# Fitting a nanobody to a peptidase-domain surface

This site poses a problem of mixed chemistry: a binder must cover nonpolar side chains while accommodating the charges and exposed backbone around them. The target is a peptidase S24/S26A/S26B/S26C domain-containing protein from Oscillospiraceae.

Target sequence: MSEKVSLNDMAPVIRDALDNHGEVSFVSAGRSMLPLIRDRKDTITLVKPKKAIKPGDIVFYQRDNGQFVLHRVMFINSGAFVMRGDNQWDNEYNIRSDQIIGVLKSFERDGKVHNVTDSDYLMYVKFLSVIRFIRKTYYGFKSKVYKFVKYLVKR

Starting nanobody: QVKLEESGGGLVQAGRSLRLSCAASEHLSSLFGMGWFRQAPGKERESVAVINISAGSTSYADSVKGRFTISRDNAKKTLYLQMNSLKPEDTAVYYCAAAKYPDVPWDSWGQGTQVTVSS

Co-folded model of the target and the binder:
């Protein structure tokens, strides 16, 4: 219980900030939202999920094991959410609305604030599948080059 | 990583008060949150009090509400726990912890300070 209590202690603090100030901001950890949000670099700003959450929204939620996650809503099926990180390939199914803590409003990278309503962000979302494909191909090629170089020098 | 050092623990009679301090190696503004945790003999570590550094909002375990107060002094880079109306059940090692990234919290811990409450 102590490990789960430690993880769960932060959720009330985040929810209280959302309730009392309408928003909460913090530097996000994790690589699952690359290239959009960088691990331990970029600041995110969340708001209460007051409006109907729709496909394309980025939400901050807590899994049943206590882990916090920031992922994109792919689609909604009978009130259950299907999530996926921009840097991930597999969907996460059956996320309930009561697990959702906040919805992304904006993020700050390199001193510049980007709102989810900004045209450059909406362009990123529109072409996300192409972006993901290019990244997969690039890193796939890089991994093969590394393995080949390692093979050549292993002798 | 933030280095944390607790002080102020000791032996105290039930009903009395004690104030714990936790000195941080960097400005508290670099942190999202800080907290006090405790571990009694034969029990698992539990949260006592948590504070959001920026907003000042706090959360307490039910067993300490109304008796304990968490606070911080940003100028001194110090977190405090004021423990009033102490009970023998409050006997534990008390730990200070910090969270720079709330989505992977409690990444820094102090060494702990013993609090013993005699009846």

All structures and binding verdicts here come from computation, not experiment. Numbering is sequential along each chain, and residues belong to the binder unless assigned to the target. Each mutant is compared with the parent sequence, the best design so far, which changes only where stated.

## The CDR3 loop

In D103Y+W106H, the outgoing Asp103 hydrogen-bonds to target Ser28 and the backbone of target Ala29, while Trp106 rests on target Met10. The mutant is far inferior by the score. It has no reliable pose, so neither substitution can be singled out.

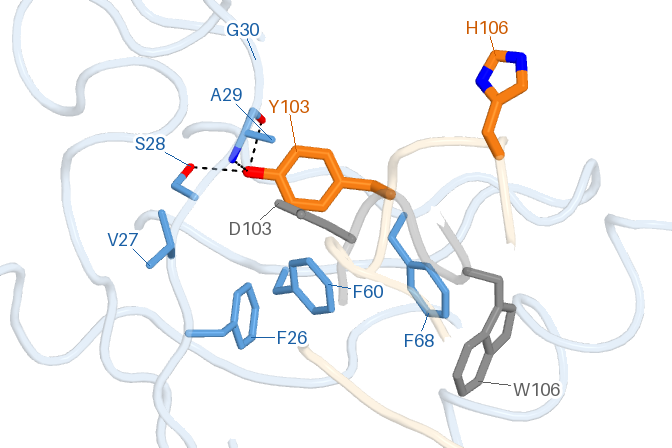
D103Y+W106H near target Phe26, Ser28, Ala29 and Phe60, with old side chains gray, new ones orange and target residues blue. Throughout, dashed lines are the polar contacts of just the one model drawn; the text follows the consensus of the predictions, so the two can differ.

## CDR2 and the helical rim

S57F replaces a small CDR2 side chain lying against target Asp16. It is predicted to boost binding and enters the parent sequence. Phe57 also reaches target Ala17, Asn20 and His21, and the pose shifts, with Phe32 trading target Val24 for target Leu7 and Phe68. The gain may reflect this repositioning as well as the ring itself.

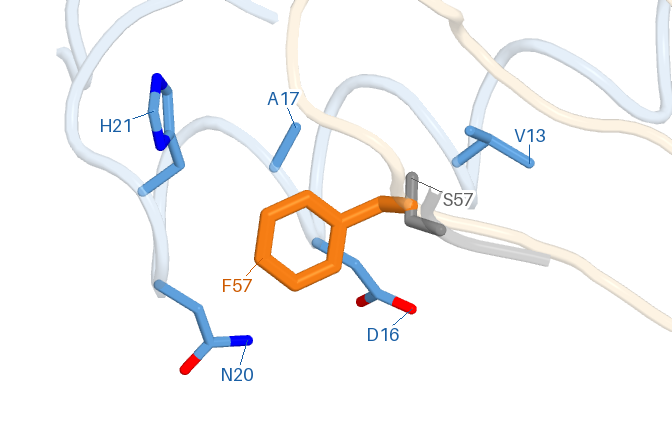
S57F beside target Asp16, Ala17, Asn20 and His21.

## The nonpolar center and its borders

F32L+S54G alters Phe32 in CDR1, nestled among target Leu7, Met10, Ile14, Phe26 and Phe68, and Ser54 in CDR2, which grazes target Ser25. The pair is predicted to destabilize the complex severely. No dependable pose emerges; leucine may be too small to replace the ring, although glycine could also loosen CDR2.

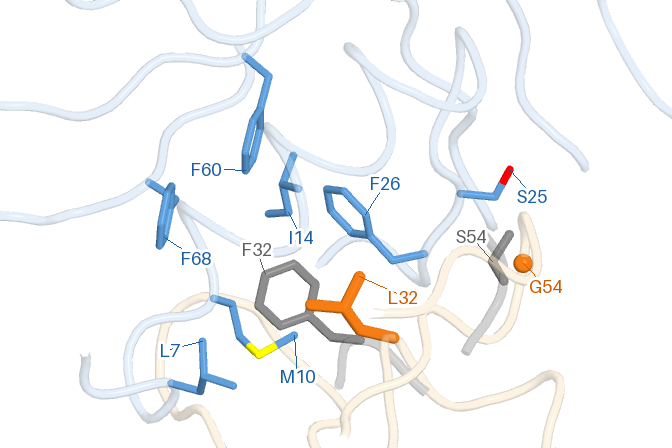
F32L+S54G with target Met10, Ile14, Ser25 and Phe26.

D103A+W106Y changes Asp103, now salt-bridged to target Arg40 but near target Asp39, and Trp106, which lies along target Val5, Leu7 and Met10. Predicted binding diminishes sharply. Tyr106 keeps a backbone hydrogen bond with target Val5 and bonds to target Asp9, but leaves target Met10. Lost nonpolar coverage, the missing salt bridge or both could be responsible.

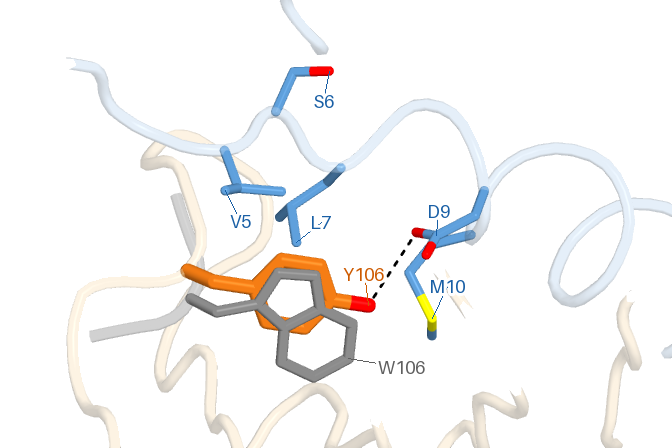
W106Y along target Val5, Leu7, Asp9 and Met10.

F32L+P102M replaces the central Phe32 ring together with Pro102 of CDR3, which sits against target Phe26 and Phe68. By the score, this mutant is much inferior. Its placement is uncertain, and the recurrence of F32L casts suspicion on leucine without isolating it.

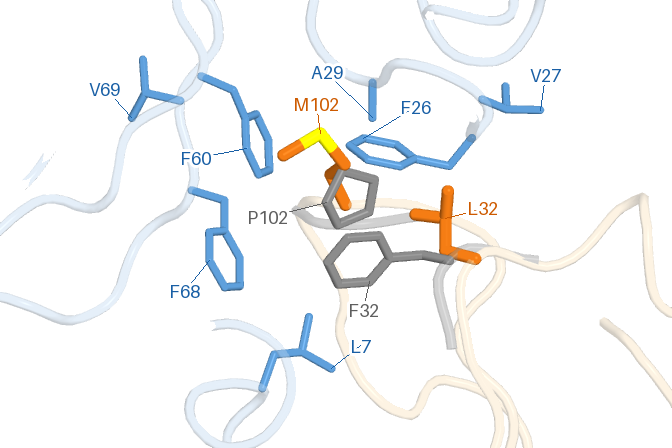
F32L+P102M laid onto the earlier pose, near target Leu7, Phe26, Phe60 and Phe68.

## The helical rim and the Arg40 edge of the target

F57L exchanges the ring spanning target Asp16, Ala17, Asn20 and His21 for a branched chain. The substitution is predicted to diminish binding greatly. Leu57 touches only the first two, suggesting that it lacks phenylalanine's reach while offering no polar group in return.

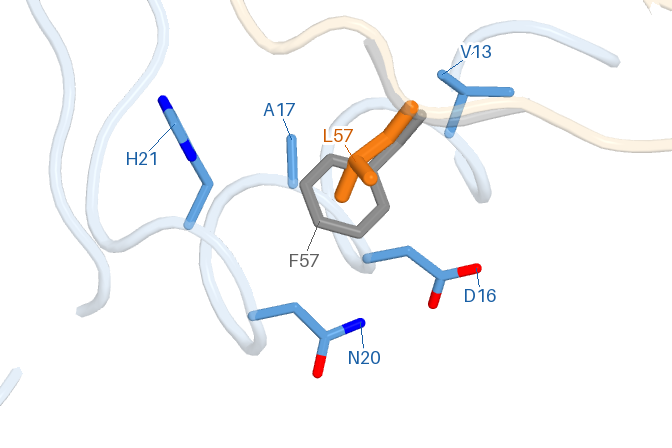
F57L facing target Asp16, Ala17, Asn20 and His21.

F32Y+F57A adds a hydroxyl to the ring in the nonpolar center and removes the ring on the target helix. The result is inferior by the score. In a shifted pose, Tyr32 retains only target Met10 and Phe26, and Ala57 scarcely reaches target Asp16. Reduced packing at either place could explain the decline.

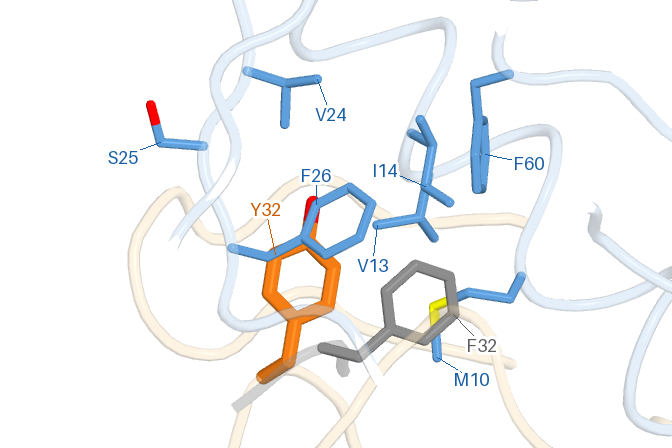
F32Y among target Met10, Ile14, Val24 and Phe26.

V50M+Y101F involves Val50 of CDR2, against target Asp9 and Met10, and Tyr101 of CDR3, against target Val27, Ala29 and Arg40. Strong destabilization of the complex is predicted. Both new residues keep the same partners, so the contacts do not explain the loss.

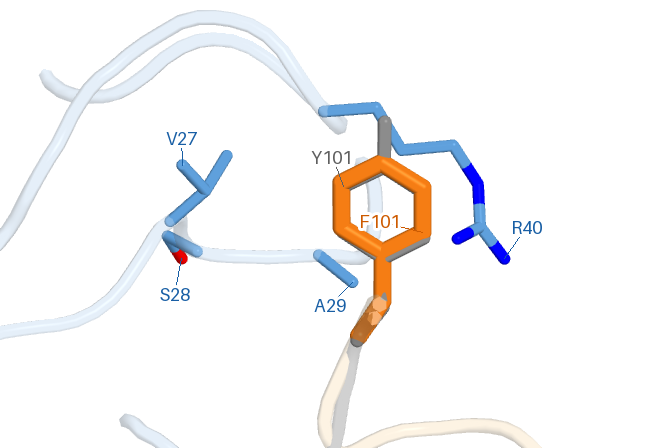
Y101F next to target Val27, Ala29 and Arg40.

F57S+P105D returns the helix-covering Phe57 to serine and replaces Pro105, a CDR3 residue only brushing target Val5 and Leu7. The mutant is superior by the score and becomes the parent sequence. Ser57 now hydrogen-bonds to target Asp16 and the backbone of target Ala17. Asp105 meets target Lys4 and Val5, and Val104 gains a backbone hydrogen bond with target Leu7.

Because Ser57 is the starting residue, this design differs from the start only by P105D, which points to aspartate as the source of the gain. Its charge may suit the nearby lysine, and removing proline may free the loop to pair with the target backbone.

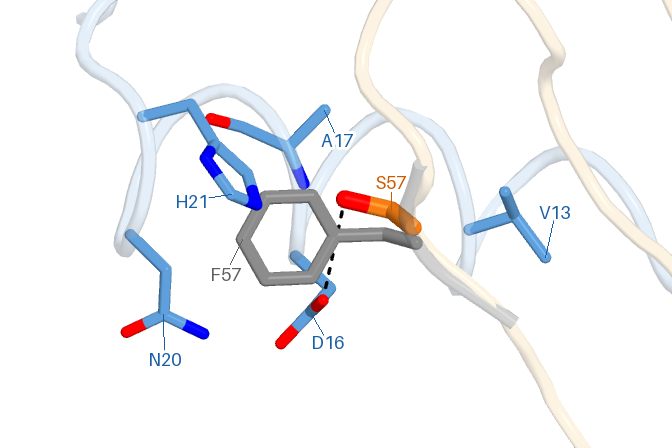
F57S against target Val13, Asp16 and Ala17.

## Around target Met10 and Ala29

F32G strips away the side chain contacting target Leu7, Met10, Ile14, Phe26 and Phe68. This is predicted to destabilize the complex greatly, and no trustworthy pose remains. As a lone substitution, it supports the inference that Phe32 anchors the interface.

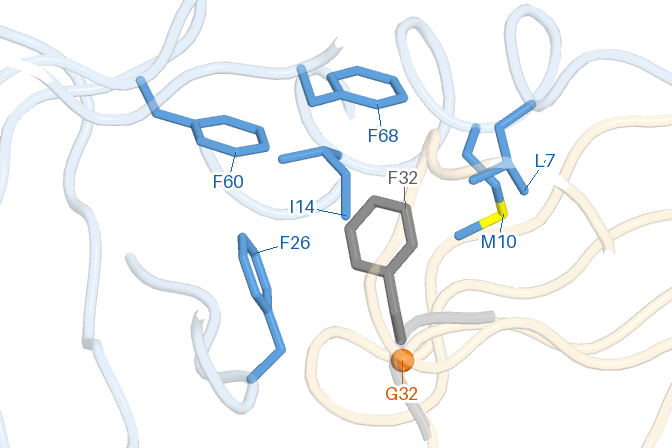
F32G laid onto the earlier pose, amid target Leu7, Met10, Ile14 and Phe26.

Y101Q+D105F replaces the tyrosine on target Val27, Ala29 and Arg40 and the aspartate beside target Lys4 and Val5. Binding is predicted to diminish. All those contacts persist, and Gln101 adds target Ser28, though Ala55 loses a backbone hydrogen bond to target His21. Touching the same neighbors may not compensate for losing the ring at 101 or the charge at 105.

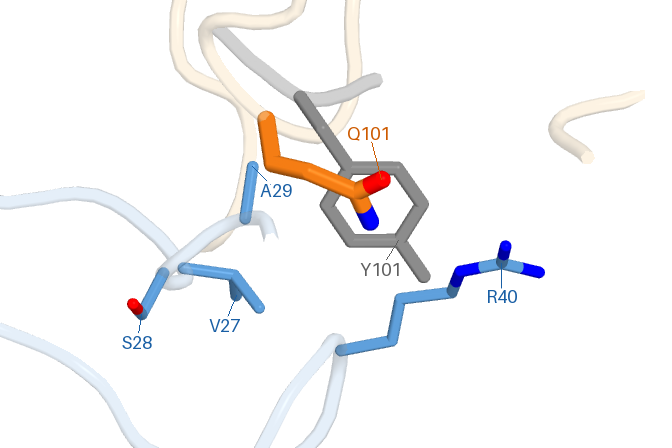
Y101Q with target Val27, Ser28, Ala29 and Arg40.

V50L+A99L enlarges Val50, on target Asp9 and Met10, and Ala99 of CDR3, on target Leu7. The score rates this mutant inferior. Leu50 keeps its partners, but Leu99 merely skims target Met10, the pose moves, and Val104 loses its backbone bond to target Leu7. Extra bulk plausibly pushes the surfaces out of register.

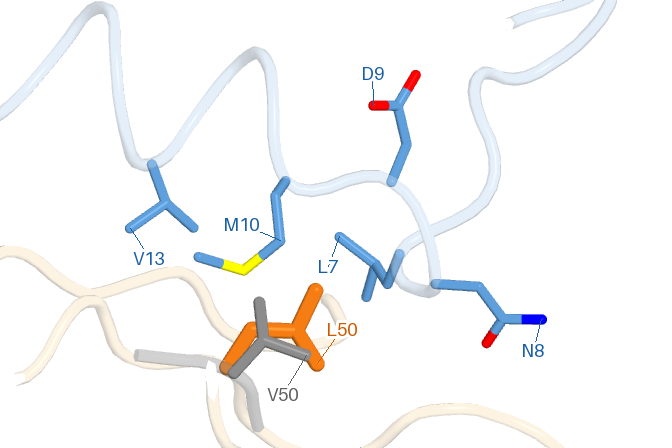
V50L near target Asp9, Met10 and Val13.

N52D+Y101M changes Asn52 of CDR2, which touches target Ile14, and the tyrosine covering target Val27, Ala29 and Arg40. It is predicted to diminish binding steeply. Met101 loses target Val27, while Asp52 stays against target Ile14. A charge beside that nonpolar side chain could be costly, as could the missing ring.

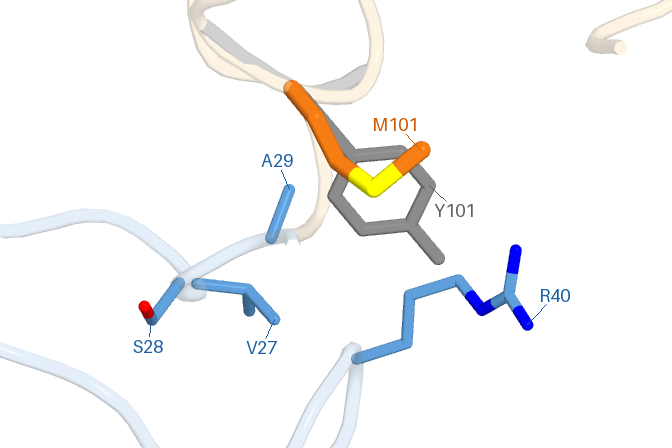
Y101M beside target Val27, Ala29 and Arg40.

In V50H+P102I, the original valine contacts target Asp9 and Met10, and the proline contacts target Phe26, Phe60 and Phe68. The mutant proves far inferior by the score. Both positions keep those neighbors, but Phe32 loses target Phe68 and Asn52 loses target Ile14, hinting that larger side chains disturb nearby packing.

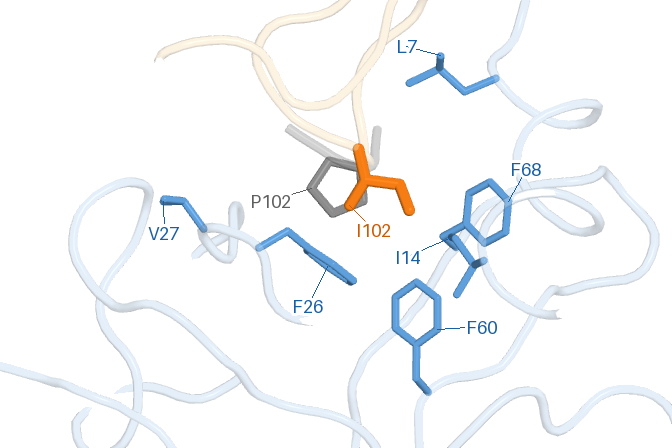
P102I against target Phe26, Phe60 and Phe68.

G33W+Y101F puts a large ring at Gly33 of CDR1, in marginal contact with target Met10, and removes the hydroxyl from Tyr101 beside target Arg40. The combination is predicted to destabilize the complex heavily. It cannot be placed with confidence; tryptophan may not fit, but Y101F also features in an earlier large loss.

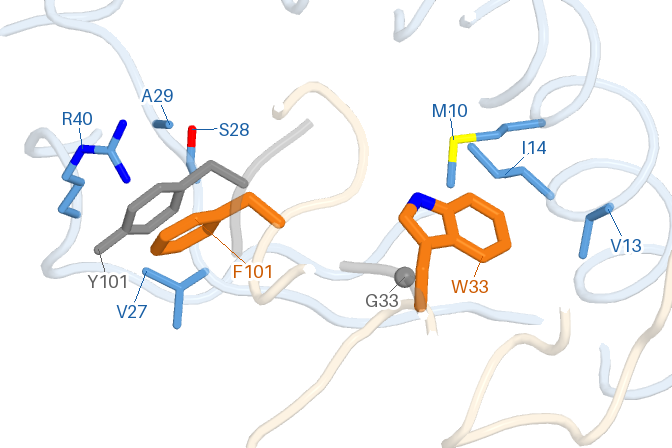
G33W+Y101F with target Met10, Ile14, Val27 and Arg40.

Y101D swaps the ring on target Val27, Ala29 and Arg40 for a short acid. Predicted binding diminishes drastically, with no credible pose. The nearby arginine apparently cannot make up for the lost tyrosine surface.

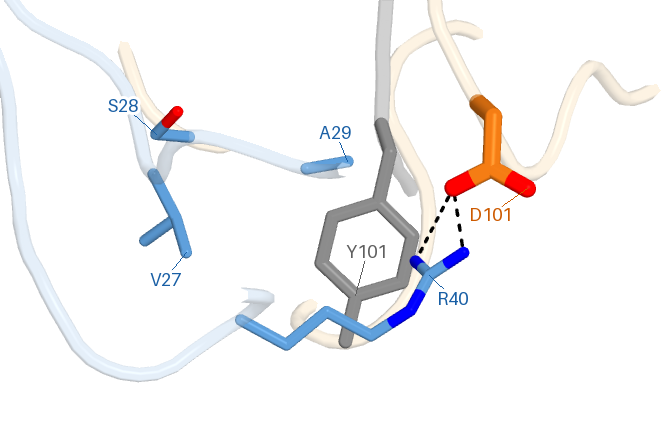
Y101D near target Val27, Ala29 and Arg40.

## The flanks at target Ile14 and Gln67

N52L+V104I replaces the amide against target Ile14 and extends Val104, which touches target Gln67 and pairs with the backbone of target Leu7. The mutant is predicted to stabilize the complex and becomes the parent sequence. Leu52 contacts target Met10, Ile14 and Val24, while Ile104 keeps its contacts and adds target Asn65. Asp103 gains a hydrogen bond to target Gln67 and a backbone pairing with target Phe68. Broader packing and these bonds probably outweigh contacts lost by Phe32 and Ala55, though neither substitution is tested alone.

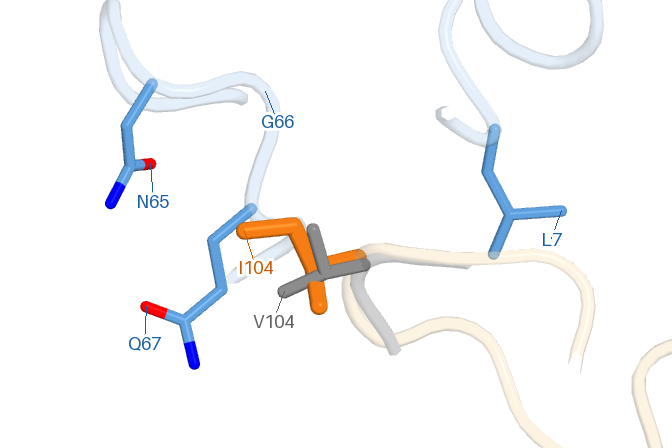
V104I among target Leu7, Asn65 and Gln67.

## The whole interface

The best design overall carries N52L+V104I+P105D and is far superior to the start by the score.

Final sequence: QVKLEESGGGLVQAGRSLRLSCAASEHLSSLFGMGWFRQAPGKERESVAVILISAGSTSYADSVKGRFTISRDNAKKTLYLQMNSLKPEDTAVYYCAAAKYPDIDWDSWGQGTQVTVSS

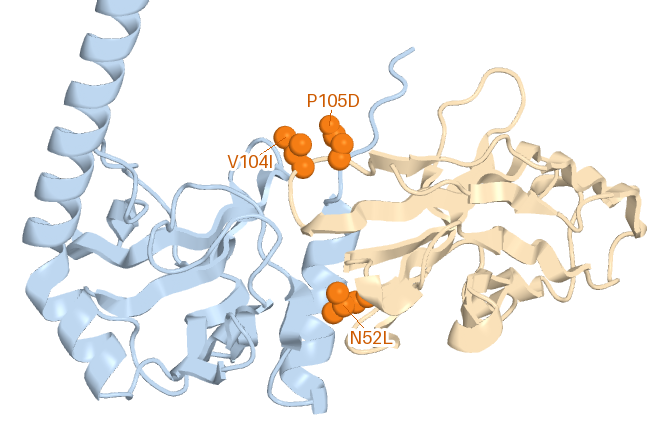
The final complex, with the target pale blue, the binder pale orange and side chains that differ from the start as orange spheres.

The predictions favor a closely fitted nonpolar center: Phe32 on target Met10, Ile14 and Phe26, an aliphatic Leu52 alongside, and compact Pro102 against the target's phenylalanines. They also favor tyrosine at 101, across target Val27, Ala29 and Arg40. Of these, only Phe32 and Tyr101 have support from single substitutions.

At the edges, the preferred design pairs the backbones of Ile104 and Trp106 with target Leu7 and Val5, and lays the tryptophan ring against target Met10. It keeps Asp103 for hydrogen bonding and places acidic Asp105 beside target Lys4. Position 57 depends on context: phenylalanine is preferred with Pro105, while serine serves with Asp105.

The predictions argue against removing the rings at 32 and 101 or placing leucine at 57. More tentatively, since the evidence comes from paired substitutions, they disfavor an acid at 52 and extra bulk at 33, 50, 99 or 102.